# Binder design against a clostridial BFN domain

This site on a BFN domain-containing protein from Clostridia combines three kinds of chemistry: a strand edge with backbone groups to pair, a hydrophobic patch to cover, and an acidic helical stretch alongside. The starting design, a 69-residue minibinder, meets them with helices and a C-terminal strand. All structures and effects described here are a model's predictions, plausible but not measured.

Target sequence: MFFIIQVKVKGIGTSQNGESYAVLLSDMEETKILPIVVGSYEAQGIISALKGQQPPRPMTYDLTKSMCDHLGGDIEKIVITEVKDDIFYANIYLSQDKTETFQIDSRPSDAIAMALRYEAPIYINFQLIEFTCDYEDLIDEQNDAR

Starting binder: NEELEKILKQQVKAFEEKFGVELSDKEIKKVKKLAKKKSKDGKSYKIILPQALLALQFINGSFIYYEVQ

Structure prediction before any mutation:
């Protein structure tokens, strides 16, 4: 399973009716785009981390970080691993006291929210390239206009 | 390409219902072009179209989009 590609959060958006959210991931050179549908709470958790803004009360992600920190935990990386039946899967690579490493199954949205709080790198499995679109194919070009 | 047209019609309808949007003819044409490009390497339209529709709506469509610097 083990060729992985580093990605970053390129953006987050919502449909006009405000009922659906997605995170857009890109490779570091921003040539490929992978969209992943997420829930509204998960989108807010990602946005909160991206903006470096703390809500008045901790979100579940902030609570999780606090609990992890008090147990000597750190996040080494996260990997979005596969799609099965239209569901994306991820692993969080957690270390404890710099000696043991654990792989924790996670939704990509939660893994991203936690990775951003730990400033940990985000990867996708190479196999997920087939689910990406080329960024240049998505932008409006003079070639399509008359 | 009869297979593409059938799947495209189904996916567009499902997408419009799920996200509360109405896709323009220009957007549908662009998604069809993207799907044909990706299918040259043997990928199924069922895999390609949902991702292309979603990505297009964020980058160059009607979705409200917050781009990270």
């Amino acid at each position: 399973m083990f060729f992985i590609i580093q990605v970053k959060v390129k953006g987050i958006g919502t449909s006009q009716n405000g009922e659906s959210y997605a995170v857009l991931l890109s490779d570091m050179e921003e040539t490929k785009i992978l969209p992943i549908v997420v829930g509204s709470y998960e989108a807010q958790g990602i946005i909160s981390a991206l903006k470096g803004q703390q809500p008045p009360r901790p979100m579940t992600y902030d609570l999780t970080k606090s609990m992890c920190d008090h147990l000597g935990g750190d996040i080494e990386k996260i990997v979005i691993t596969e799609v099965k039946d239209d569901i994306f899967y991820a692993n969080i690579y957690l270390s404890q006291d710099k000696t043991e490493t654990f792989q924790i199954d996670s939704r990509p949205s939660d893994a991203i929210a936690m990775a951003l709080r730990y400033e940990a790198p985000i990867y996708i499995n190479f196999q997920l390239i087939e689910f990406t679109c080329d960024y240049e194919d998505l932008i409006d070009e003079q070639n399509d206009a008359r | 390409n009869e297979e593409l047209e059938k799947i495209l019609k189904q996916q567009v309808k499902a997408f419009e219902e799920k996200f509360g949007v109405e896709l323009s003819d220009k957007e549908i044409k662009k998604v069809k072009k993207l799907a044909k490009k990706k299918s040259k390497d043997g990928k199924s339209y069922k895999i390609i179209l949902p991702q292309a529709l979603l990505a297009l709506q964020f980058i160059n469509g009607s979705f409200i989009y917050y781009e990270v610097q």

Substitutions always refer to the binder. Each candidate is compared with the baseline, the best design so far, and its substitutions are dropped unless it improves on that design.

## 1. A55I, F58H, S62L

A55 rests against target P35, C133 and L138, F58 covers target G13, T14, A22 and L24, and the S62 backbone hydrogen-bonds to target Q16. Together, the substitutions produce a large loss in predicted binding. No reliable pose emerges, so crowding at 55 and poorer hydrophobic cover at 58 are only possibilities.

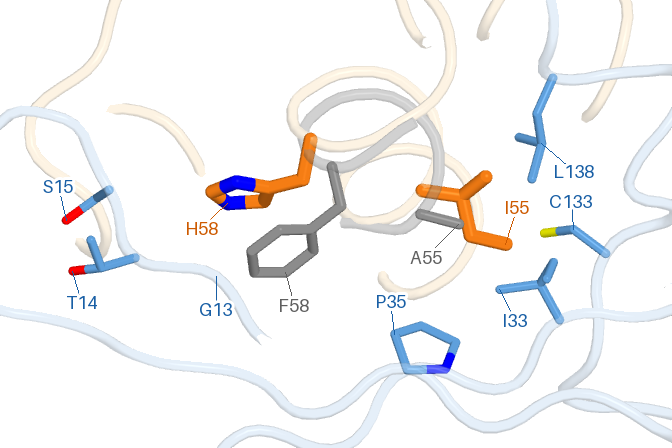
F58H and A55I overlaid on the baseline pose near target G13, P35 and L138, with old side chains gray, new ones orange and target residues blue. Dashes in these pictures mark polar contacts in a single prediction; the text goes by what most predictions agree on, which may be fewer bonds.

## 2. G20Q, Y65N, E67S

G20 has no steady partner, Y65 lies on target G11 and L24, and E67 forms a salt bridge with target K10. These substitutions make predicted binding weaker. Q20 reaches target N17, but N65 and S67 only graze the target strand. Losing the aromatic packing and the charge pair probably outweighs the added contacts.

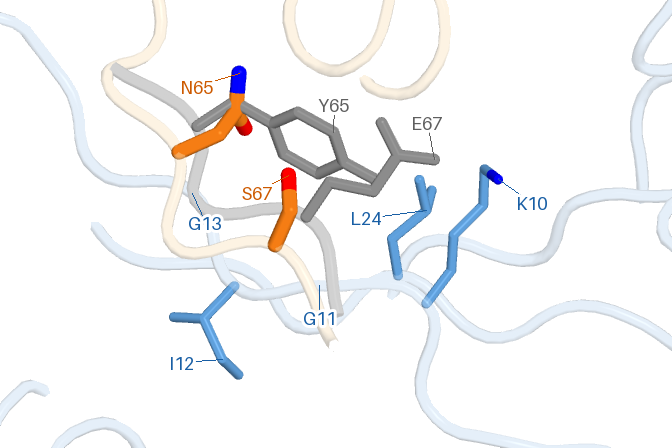
Y65N and E67S beside target K10, G11 and L24.

## 3. F19T, Y66W, V68T

F19 touches target S20. Y66 and V68 pair backbones with target I12 and K10, and V68 also contacts target L50. The resulting complex is predicted to be looser. Strand pairing survives and both threonines add hydrogen bonds, which may not repay the loss of hydrophobic surface. Binder I64 also stops packing against target T14.

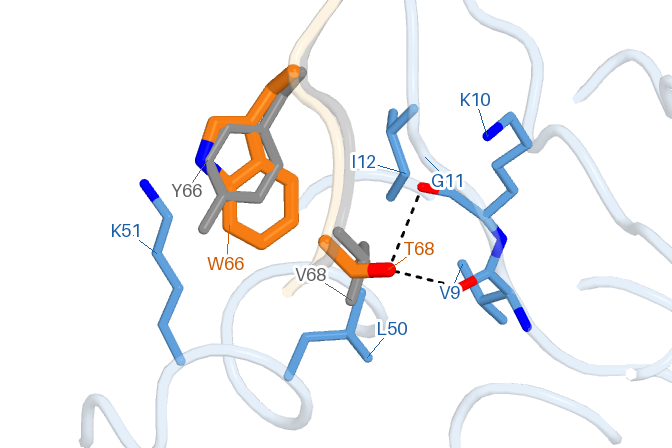
V68T and Y66W near target V9, K10, I12 and L50.

## 4. G20Q, Y66I

G20 makes no lasting contact, while Y66 holds target I12 through its backbone. Against the baseline, this candidate loses on predicted affinity. Q20 hydrogen-bonds to target N17 and I66 keeps the pairing, so the contacts do not explain the loss.

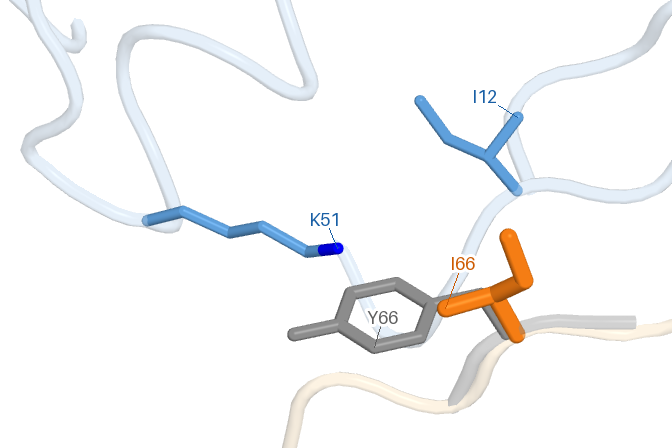
Y66I beside target I12 and K51.

## 5. I48L, I64G

I48 lacks a steady partner, and I64 meets target T14 through both packing and backbone pairing. Introduced into the baseline, the pair produces a loss in computed binding. L48 brushes target F131, T132 and C133, while G64 keeps only the pairing. Lost packing could contribute, but neither substitution is isolated.

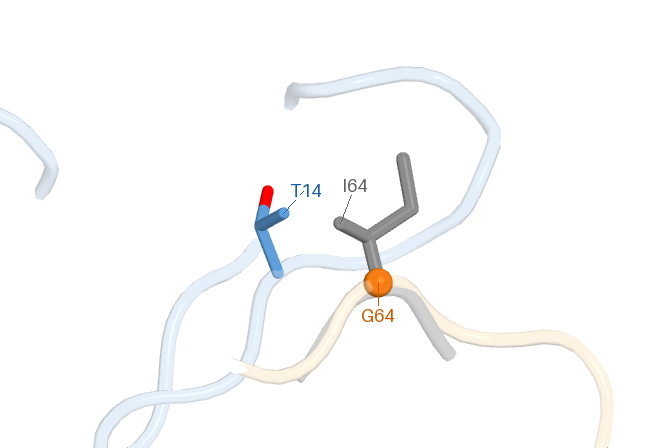
I64G opposite target T14.

## 6. G20Q, Q51N, I64G

Binder Q51 contacts target P35 and F131 and hydrogen-bonds to the P35 backbone. G20 is unengaged, and I64 lies along target T14. The substitutions make predicted binding stronger, and all three enter the baseline.

N51 stays on P35 but bonds to the F131 backbone instead, Q20 skims target Q16 and N17, and G64 remains paired. Since G20Q and I64G each appear in earlier losses, a better fit of the shorter amide at 51 is a plausible cause, though the combination may matter.

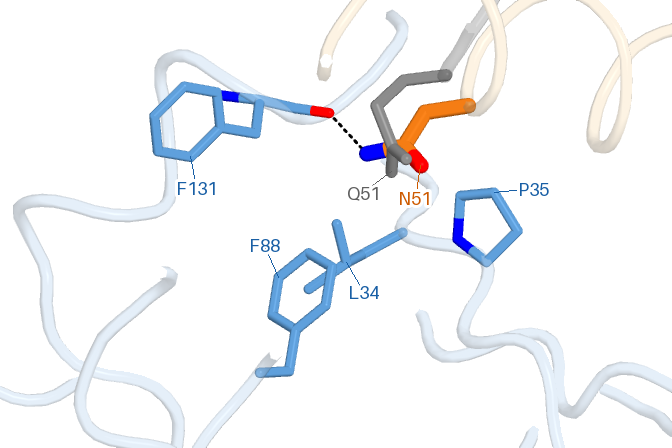
Q51N among target L34, P35, F88 and F131.

## 7. K30V, N60P

Both original residues engage target D140, K30 by a salt bridge and N60 by packing. The modelled complex is likely much looser than the new baseline's. The binder cannot be placed with confidence. Valine cannot pair with an acid, and proline may distort the end of the third helix.

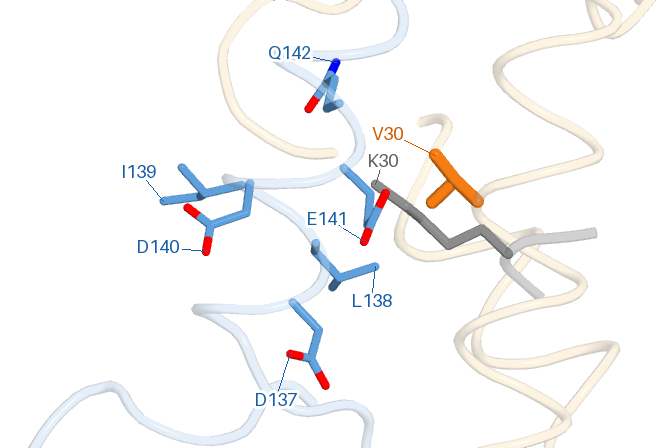
K30V beside target D137 through Q142.

## 8. L54V, Y65A

L54 contacts target A22 and P35, and Y65 spans target G11, I12 and L24. This candidate loses heavily on predicted affinity. V54 reaches only P35, A65 hardly meets the strand, and binder E67 loses its salt bridge to target K10. The smaller side chains probably leave the sheet poorly covered.

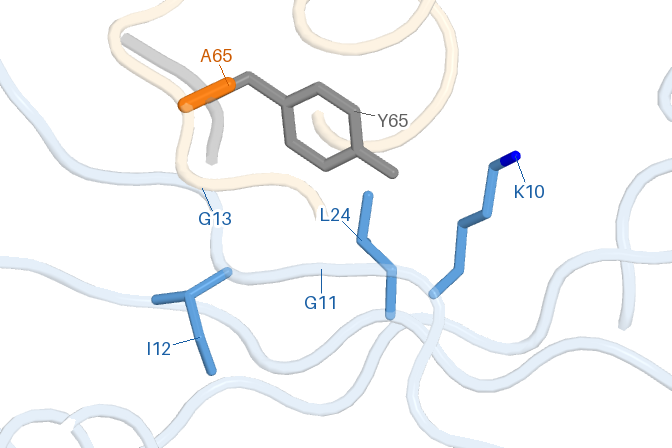
Y65A over target G11, I12, G13 and L24.

## 9. I48R, I59W, G64N

I48 touches target F131, I59 sits among target L24, Y135 and L138, and G64 pairs with target T14. The substitutions produce a large loss in modelled binding. With no dependable pose the cause is uncertain, but tryptophan may overfill the space at 59, and arginine brings charge to a nonpolar contact.

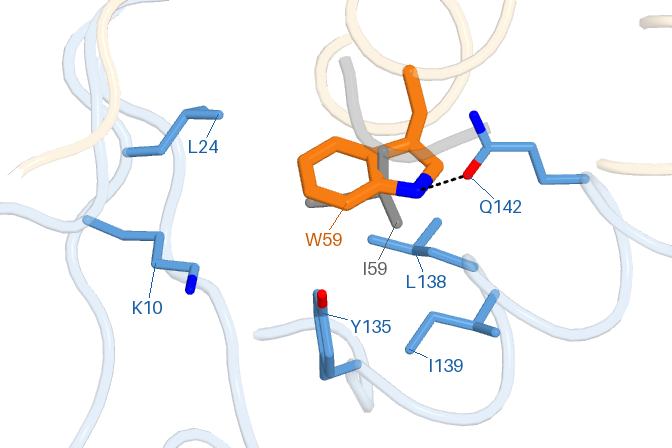
I59W near target L24, Y135 and L138.

## 10. N51S, A52V, N60H

N51 contacts target P35 and the F131 backbone, A52 grazes target C133 and L138, and N60 touches target D140. These changes make predicted binding much weaker. S51 keeps both partners, V52 meets C133, and H60 engages target L138 and I139. However, binder K38 and S44 lose hydrogen bonds to target I129, E130 and T132, suggesting that added bulk shifts the binder.

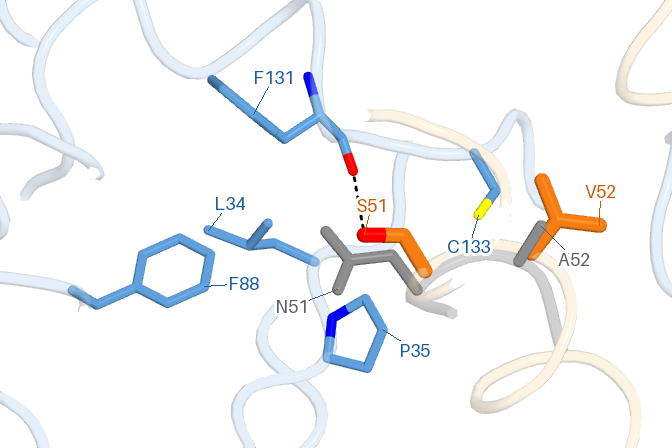
N51S and A52V near target P35, F131 and C133.

## 11. K26Y, A55F, F58H

K26 just reaches target D140, A55 rests on target L138, and F58 covers target G13, A22 and L24. The complex is expected to be far looser. Its geometry is unresolved. As in candidate 1, enlarging 55 while making 58 more polar may spoil the helix's hydrophobic face.

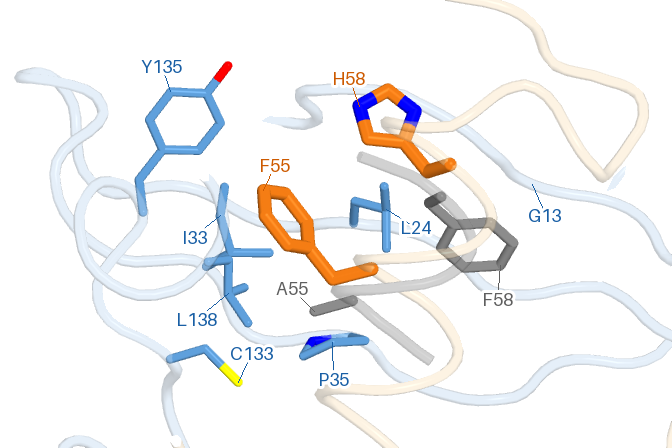
A55F and F58H near target G13, L24 and L138.

## 12. L56F, Y66H

L56 touches target L138, while Y66 pairs with target I12 and leans on target K51. Against the baseline, the candidate loses by a wide margin on computed affinity. F56 still meets L138 and H66 stays paired, but the K51 contact disappears, as does binder Y65's packing on I12. Weaker side-chain support along the strand may contribute.

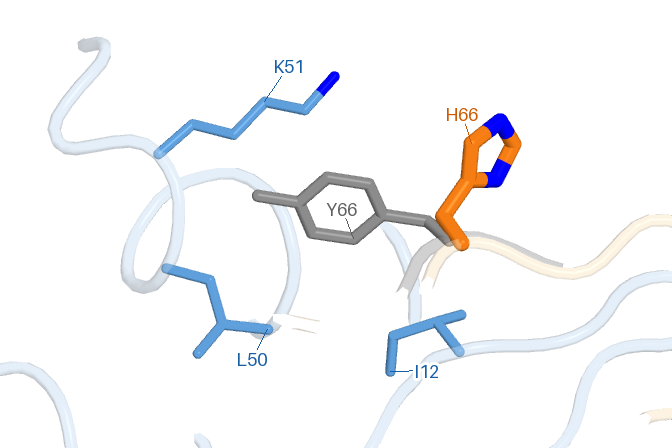
Y66H beside target I12, L50 and K51.

## 13. K32E, F63L

K32, in the second helix, has no steady target partner, and loop residue F63 lies against target T14 and S15. The pair produces a large loss in predicted binding. No trustworthy pose is found. Leucine may replace the ring poorly, or the charge reversal may be unfavorable near an acidic target surface.

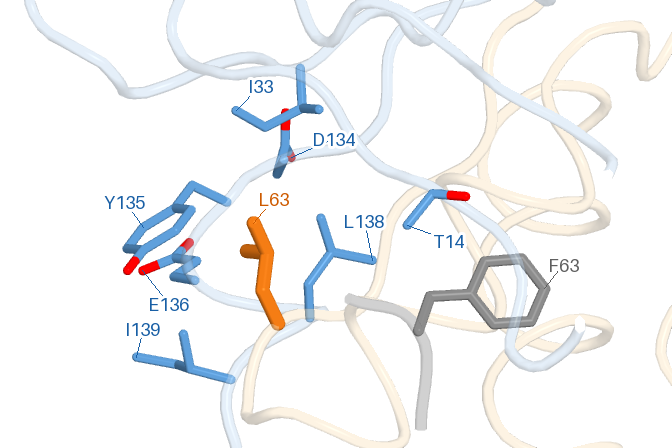
F63L overlaid on the baseline pose, with target T14, I33, Y135 and L138.

## 14. Q20G, A52V, E67R

Q20 lightly touches target Q16 and N17, as A52 does target C133 and L138. E67 pairs with target K10 but also lies near target E30. The substitutions make modelled binding much weaker. R67 loses the salt bridge and puts positive charge beside K10, a likely cost. V52 meets C133, and the same K38 and S44 bonds vanish as in candidate 10, casting suspicion on A52V too.

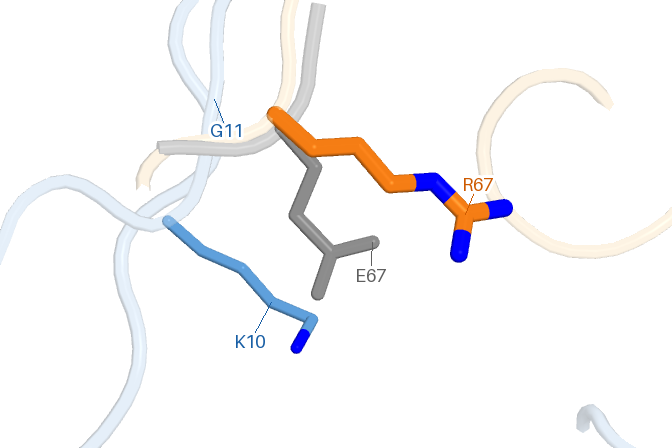
E67R beside target K10 and G11.

## 15. F19N, A55W

F19 contacts target S15 and S20, and A55 faces target L138. The predicted complex is much looser. N19 retains only S15. W55 spreads across target L24, I33, C133, Y135 and L138, but binder I59 loses L24 and Y135. The indole appears to gain its contacts at its neighbor's expense.

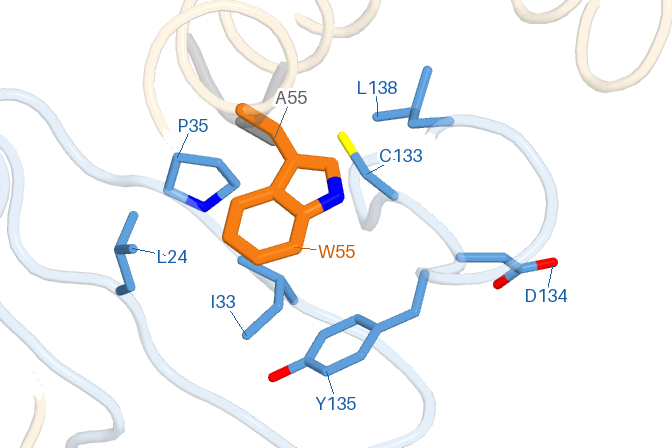
A55W among target L24, I33, C133, Y135 and L138.

## 16. N51T, L56T

N51 sits on target P35 and bonds to the target F131 backbone, while L56 contacts target L138. This candidate wins on predicted affinity, and both substitutions are kept. T51 preserves the hydrogen bond and adds packing against target F131, T132 and C133, whereas T56 only brushes L138. Threonine's hydroxyl and methyl plausibly suit the mixed surface at 51, although the two substitutions are not separated.

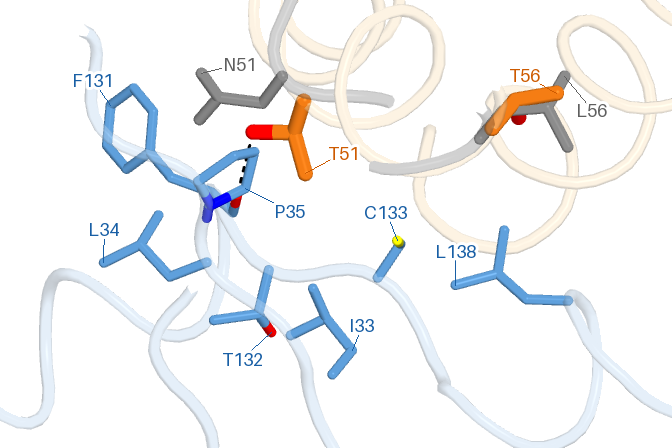
N51T and L56T near target P35, F131, T132, C133 and L138.

## What the target wants

Candidate 16 is the best design overall, with predicted binding far better than at the start. It carries G20Q, Q51T, L56T and I64G.

Final binder: NEELEKILKQQVKAFEEKFQVELSDKEIKKVKKLAKKKSKDGKSYKIILPTALLATQFINGSFGYYEVQ

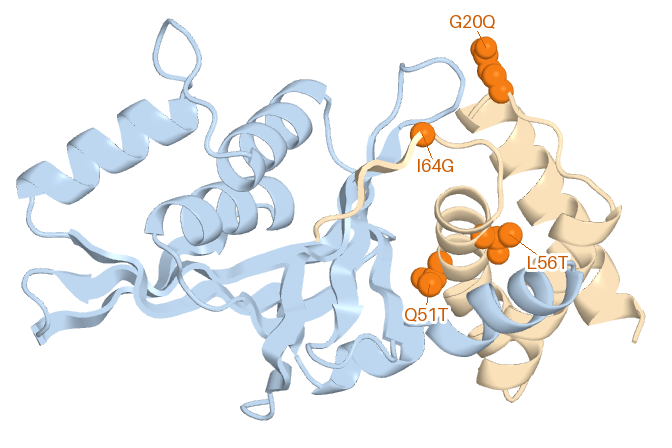
The final complex, with the target pale blue, the binder pale orange and side chains that differ from the start as orange spheres.

Every candidate combines substitutions, so preferences at single positions are inferences. The predictions favor a closely fitted hydrophobic helix face, with binder L54, F58 and I59 covering target A22, L24, P35, Y135 and L138, and binder I47 and I48 against target F131. Alanine suits binder 52 and 55. Position 51 favors a compact polar side chain that both packs and bonds to the F131 backbone, with threonine in the best design.

Along the target's K10 to T14 strand, the predictions favor backbone pairing through binder 64, 66 and 68, supported by aromatic F63, Y65 and Y66, nonpolar V68, and an acid at 67 facing target K10. On the other flank, binder K37 complements target D134, E136 and D137, while binder K30 and K38 bond to target backbone. Large hydrophobic side chains appear dispensable at binder 56 and 64.

The predictions disfavor extra bulk at 52, 55 or 59, replacing the interface aromatics, proline at 60 and positive charge at 67. Added contacts alone are a poor guide, since several candidates gain them and still lose predicted affinity.